The target was an Arm DNA-binding domain-containing protein from Cytophagia.

Target sequence: MKITTYNRMEVLFRLRTARANDKKATIYCRCTVDGARGPEKSLNIHINKCEWNARQQQVASKDTMAAKTINIRLKEIGLSFDNAYLQLYQIGQDVTPQKLIAMVFGQPEKKLLDKAYRLFMSGL

Starting nanobody, numbered sequentially rather than by an antibody scheme: QVQLVETGGGLVQPGGSLKLSCAASGSISSLDYTGWYRQAPGKQRELVATMVNGYYANSEDSVKGRFTISRDNAKNTVYLQMNSLKPEDTAVYYCNAGRIVGPGLEYWGQGTQVTVSS

A model of the two together, with the target as the first chain:
Amino acid sequence: MKITTYNRMEVLFRLRTARANDKKATIYCRCTVDGARGPEKSLNIHINKCEWNARQQQVASKDTMAAKTINIRLKEIGLSFDNAYLQLYQIGQDVTPQKLIAMVFGQPEKKLLDKAYRLFMSGL
Amino acid sequence: QVQLVETGGGLVQPGGSLKLSCAASGSISSLDYTGWYRQAPGKQRELVATMVNGYYANSEDSVKGRFTISRDNAKNTVYLQMNSLKPEDTAVYYCNAGRIVGPGLEYWGQGTQVTVSS
């Protein structure tokens, strides 16, 4: 199924700090649908700013299980948004960032995560 | 609080096999990752194999095809099956597990020695 530009969804991971000079930050997730920006959602994952690659949307250091796990979680969240978007589209509901956030973060995703992880791991 | 205890290390000839076990005192199903590191004398500790969320297993390039991580939730135990062992695999093997959410919980075992020698 192709998604048109009129219903374009974007998921962005951003760092937030309590102060501009802090070396540590928390990863937040933001969803945007057709330019309508949703609220940011904390992932409650804390990293050093120097570890973050904003262009690649991942933790740059891949030498630990923790870093690998964070990057897998970020990809998992992205796939969960894609799947939630398609579900709303298929049933004809309006797609809003608020609905997408509720679907991704408000429900257990074990079966969907298993498929998403297998697909990602095969492309890694 | 989770405690990890490794067993199954020992002396083995090149080409041989060993299976390491990591028994956890707390539920490993509630952790985000489990896996294995190793450290040879005079070298930095290196990642060997990972399991994310108990479902997604990966062995690092240096051991891919030879080492396999697995898990038994009923026994609360993580395994490392090591085949086609080489002298270069000689190291202390450590079980590691943890969470990425919140303050970042991380647990380490005491390690088990694996020696591959004629």

All structures and binding outcomes here are computed predictions, with no experimental measurement behind them.

## Mutant 1: Y33→G + T34→L

For Y33→G + T34→L, the predicted outcome was a large loss of affinity against the template, the best design so far and here the starting nanobody. In CDR1, Y33 had rested on the target's helical M65, A66 and T69, while T34 only grazed M65. The mutant could not be placed reliably, plausibly because glycine left that surface uncovered, though the changes were not separated.

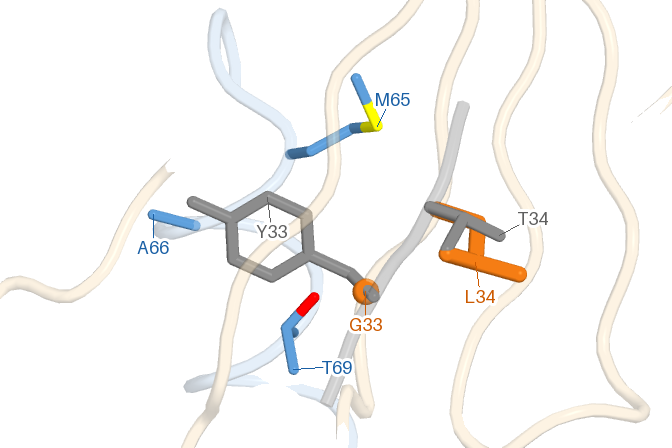
Y33→G + T34→L overlaid on the template's pose near target M65, A66 and T69, with old side chains gray, new ones orange and target residues blue. Here and below, any dashes link polar atoms that lie close in one sampled model; the text follows the consensus of the predictions, so the two can differ.

## Mutant 2: G35→Y + I100→L

G35→Y + I100→L reduced predicted binding and left the pose uncertain. Binder G35 had lain at the edge of target M65, and I100 in CDR3 had packed against target I45, A66, T69 and I70. A ring replacing glycine may have crowded the interface, or leucine's different branching may have fitted poorly.

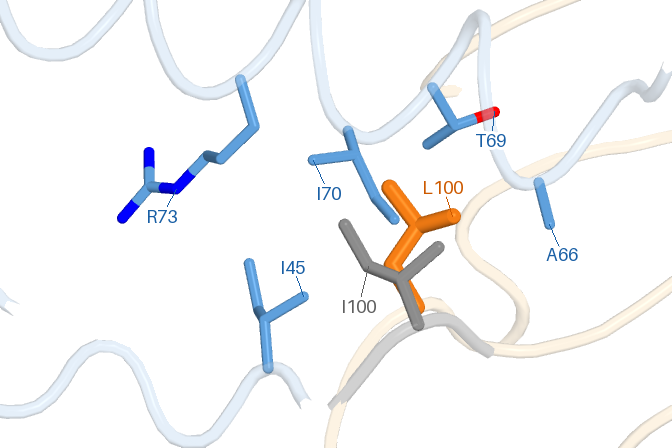
I100→L overlaid on the template's pose, with target I45, A66, T69, I70 and R73.

## Mutant 3: Y33→R

Y33→R made the modelled interaction much weaker, with no dependable pose. This single change put a flexible, charged side chain where a ring had covered target M65, A66 and T69, a largely nonpolar patch that probably offered the charge no compensation.

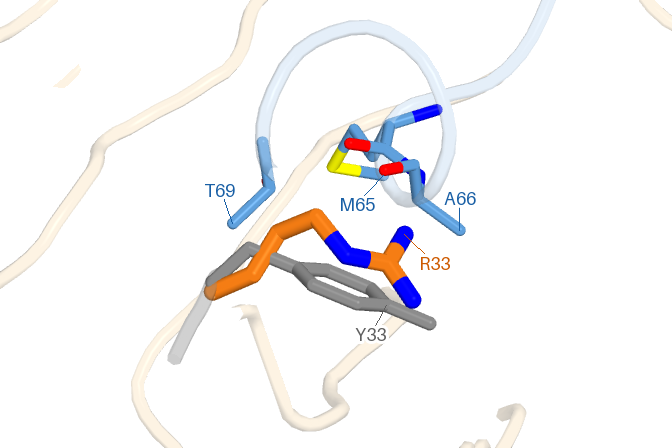
Y33→R overlaid on the template's pose beside target M65, A66 and T69.

## Mutant 4: V52→I + Y55→M

With V52→I + Y55→M, binding was expected to decrease sharply. In CDR2, V52 had packed against target T69 and I72, while Y55 had no consistent partner. Extra bulk at 52 may have been unwelcome, but the mutant gave no trustworthy pose in which to check.

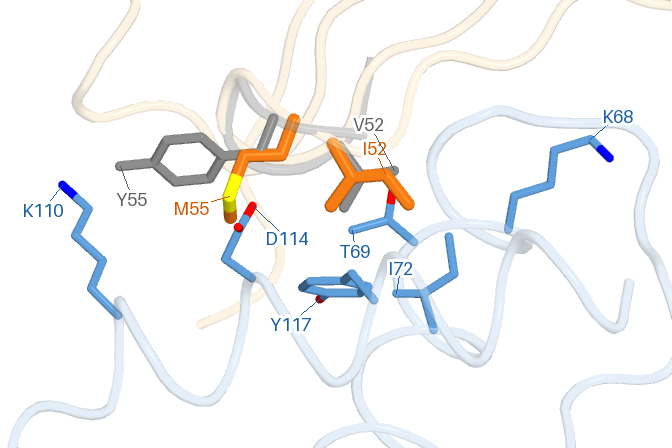
V52→I + Y55→M overlaid on the template's pose, with target K68, T69, I72 and Y117 among the residues drawn.

## Mutant 5: T34→I

Under T34→I, predicted affinity went up, and the mutant became the template. Both side chains only brushed target M65, so direct contact did not explain the gain. The pose shifted, perhaps because the more hydrophobic residue altered how CDR1 was supported.

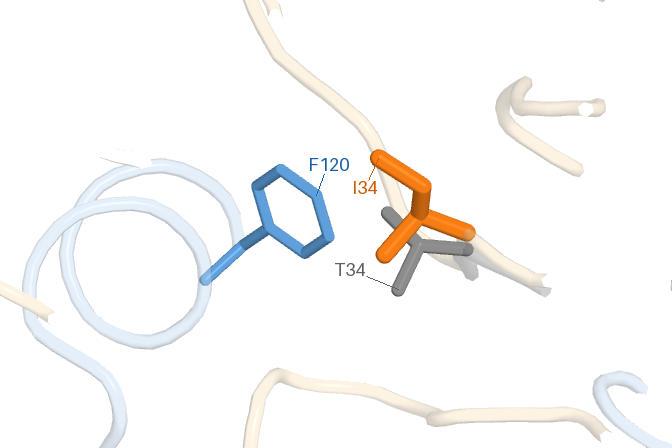
T34→I with the old binder overlaid on the new pose and target F120 drawn.

## Mutant 6: I34→L + Y55→G

Given I34→L + Y55→G, the binder was predicted to bind far worse, and no clear pose emerged. Binder I34 had only skimmed target M65, and Y55 had held no lasting contact, so the contacts left the result unexplained.

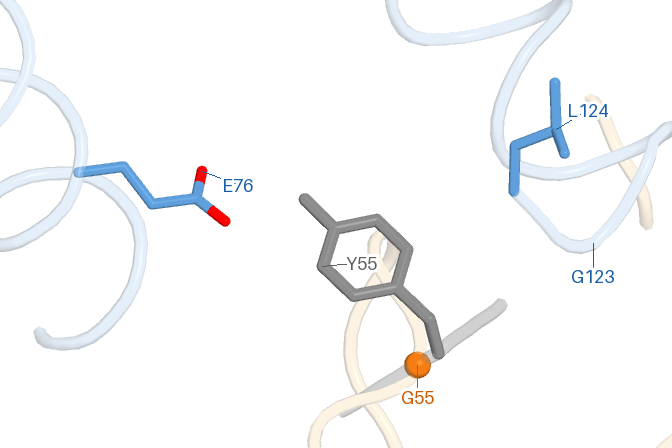
Y55→G overlaid on the template's pose, with target E76, G123 and L124.

## Mutant 7: N58→D + P103→N

For N58→D + P103→N, the prediction was a gain of affinity, and both changes were carried forward. In CDR2, N58 had scarcely reached target K68, whereas the negatively charged D58 formed a salt bridge with it. CDR3 position 103 had no regular contact before or after. The charge pair was the visible explanation, but replacing proline could also have relaxed the loop.

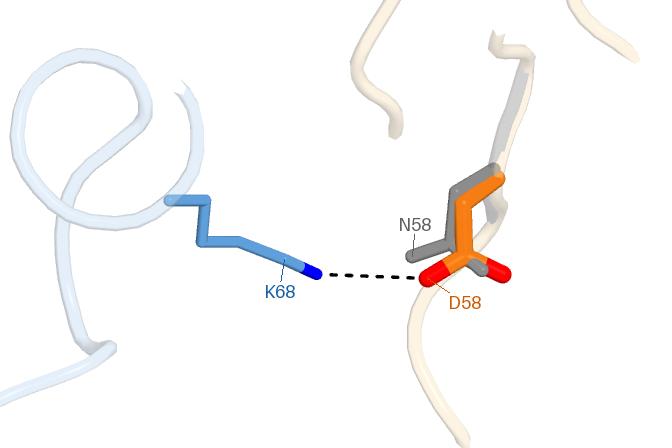
N58→D beside target K68, with the old binder overlaid on the new pose.

## Mutant 8: Y33→D + Y56→R + G102→Y

Y33→D + Y56→R + G102→Y greatly reduced predicted binding and yielded no reliable pose. Three binder contact sites changed at once. Y33 had covered target M65, A66 and T69; Y56 in CDR2 had met I72 and M121, with a backbone hydrogen bond to Y117; and G102 in CDR3 had hydrogen-bonded to N44, backbone to backbone. Charges on nonpolar surfaces and bulk at the glycine were all plausible causes.

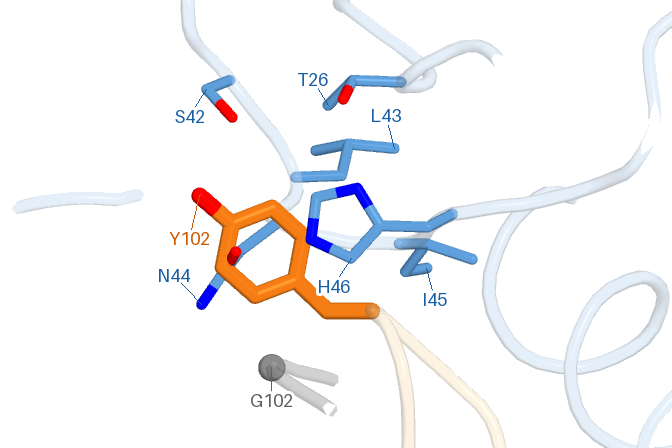
G102→Y overlaid on the template's pose, with target L43, N44, I45 and H46 among the residues drawn.

## Mutant 9: I34→L + V52→T + Y55→G

I34→L + V52→T + Y55→G made the modelled interaction stronger, and all three changes entered the template. Binder L34 still only grazed target M65. T52 kept valine's contact with I72 but dropped T69, and G55 gave up the packing on target Y117 that Y55 had acquired. Binder Y56 gained contact with K68, while the D58 salt bridge disappeared.

Two of these changes had fared badly in mutant 6. The difference could have come from the more polar T52, the D58 and N103 background, or both.

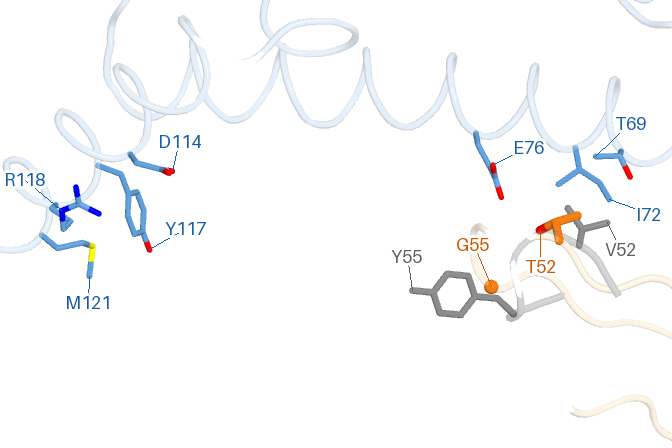
V52→T + Y55→G, with target T69, I72 and Y117 among the residues drawn.

## Mutant 10: Y56→L

With Y56→L, binding was expected to decrease. The tyrosine had spanned target K68 and I72. Leucine kept I72, reached M121 and made a backbone hydrogen bond to Y117, while framework L47 picked up K68. These new contacts apparently did not replace a broad ring lying against both lysine and isoleucine.

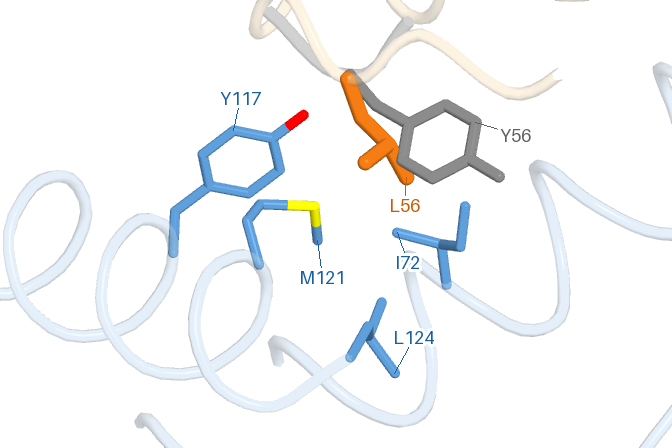
Y56→L with the old binder overlaid on the new pose, near target I72, Y117, M121 and L124.

## Mutant 11: Y33→F + Y56→G

Under Y33→F + Y56→G, predicted affinity fell steeply. Binder F33 retained the packing on target M65, A66 and T69, but G56 lost both K68 and I72. Binder T50 gained K68, and G102 added a backbone hydrogen bond to H46. Removing the ring at 56 was the likelier cause, although a role for the Y33 hydroxyl could not be excluded.

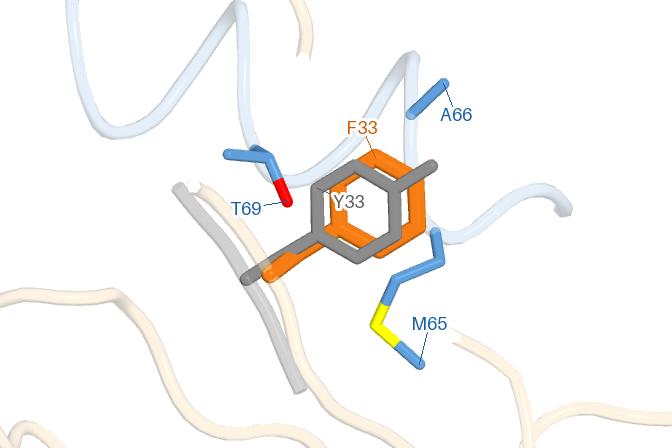
Y33→F against target M65, A66 and T69.

## Mutant 12: Y33→A

Given Y33→A, the binder was predicted to bind far worse, with no well-defined pose. A methyl group presumably could not cover target M65, A66 and T69 as the ring had. Together with mutant 3, this suggested that the site needed both bulk and suitable chemistry.

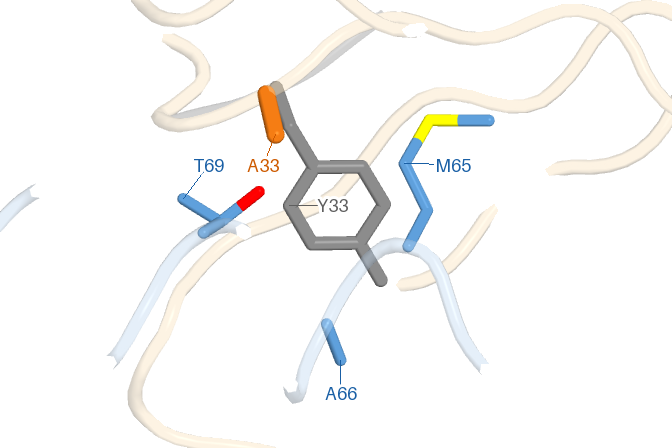
Y33→A overlaid on the template's pose beside target M65, A66 and T69.

## Mutant 13: G102→L

For G102→L, the predicted outcome was a loss of affinity. Leucine preserved the backbone hydrogen bond with target N44 and added packing on that residue. Elsewhere, target K68 lost binder Y56 and gained L47. Glycine may have allowed a loop shape that seated the whole binder better.

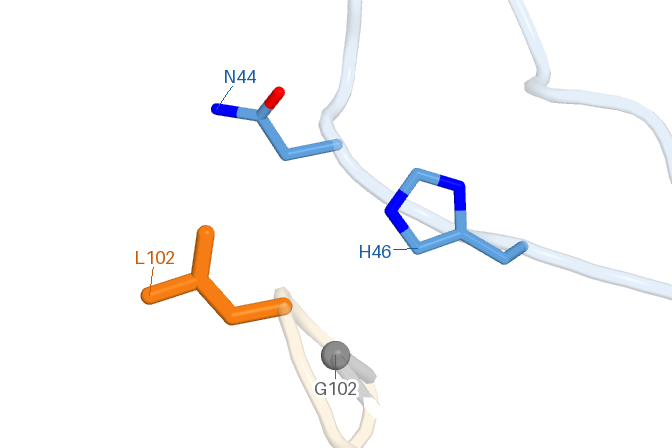
G102→L beside target N44 and H46.

## Mutant 14: T52→I + V101→F + N103→G

T52→I + V101→F + N103→G reduced predicted binding. Binder I52 added target T69 to its I72 contact, F101 packed on I45 where valine had met N44, and G103 came just within reach of H46. Binder L47 gained D63, but Y56 lost K68, and I100 lost A66 and R73. The larger side chains may have displaced these neighbors, though no single change could be blamed.

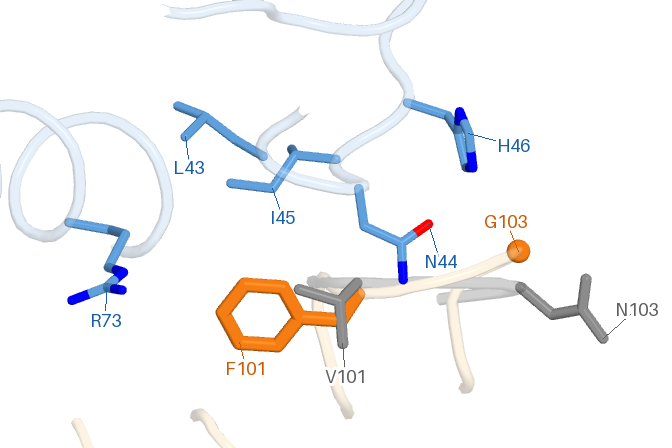
V101→F + N103→G, with target L43, N44, I45, H46 and R73.

## Mutant 15: I100→M

I100→M made the modelled interaction much weaker. Methionine kept target I45, T69, I70 and R73 but lost A66. The penalty was large for so small a difference in contacts, suggesting that isoleucine's compact, branched shape suited this site between strand and helix.

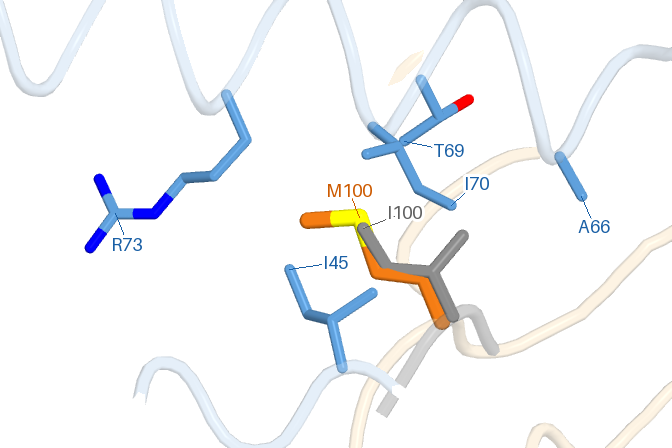
I100→M among target I45, A66, T69, I70 and R73.

## The final design

Mutant 9 was the best design overall, with a confidently modelled interface and far better predicted binding than the start. It carried T34→L + V52→T + Y55→G + N58→D + P103→N.

Final sequence: QVQLVETGGGLVQPGGSLKLSCAASGSISSLDYLGWYRQAPGKQRELVATMTNGGYADSEDSVKGRFTISRDNAKNTVYLQMNSLKPEDTAVYYCNAGRIVGNGLEYWGQGTQVTVSS

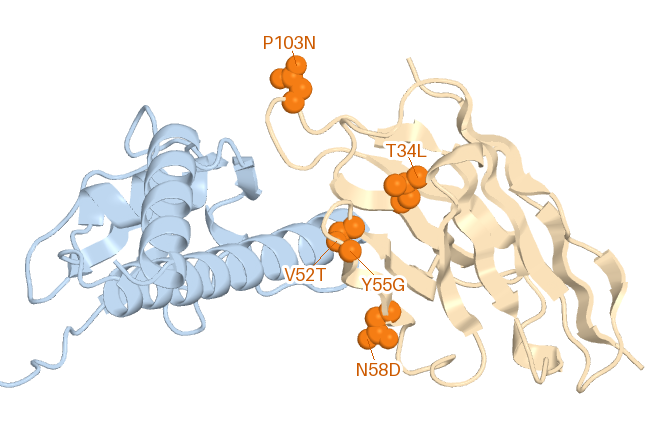
The final complex, with the target pale blue, the binder pale orange and side chains that differ from the start as orange spheres.

## What the predictions favored

The predictions favored a binder that covered the target helix from M65 to R73 and reached the adjoining N44 and I45. Binder Y37, L47, T50 and N96 surrounded M65, with Y37 also hydrogen-bonding to its backbone, and E60 formed a salt bridge with K68. None of these binder positions was varied.

Single changes gave the firmest guidance. They favored tyrosine at 33 over M65, A66 and T69, tyrosine at 56 across K68 and I72, isoleucine at 100 between strand and helix, and glycine at 102 against the N44 backbone. A hydrophobic residue at 34 seemed to help indirectly. T52, G55, D58 and N103 were supported only in combination, and the D58 salt bridge did not persist.

The predictions argued against small or charged residues at 33, losing the ring at 56, methionine at 100 and bulk at 102. Isoleucine at 52, tyrosine at 35, leucine at 100 and phenylalanine at 101 were also suspect, though never tested alone. Added contacts repeatedly failed to improve predicted binding when they came at the expense of the packing by Y56 or I100.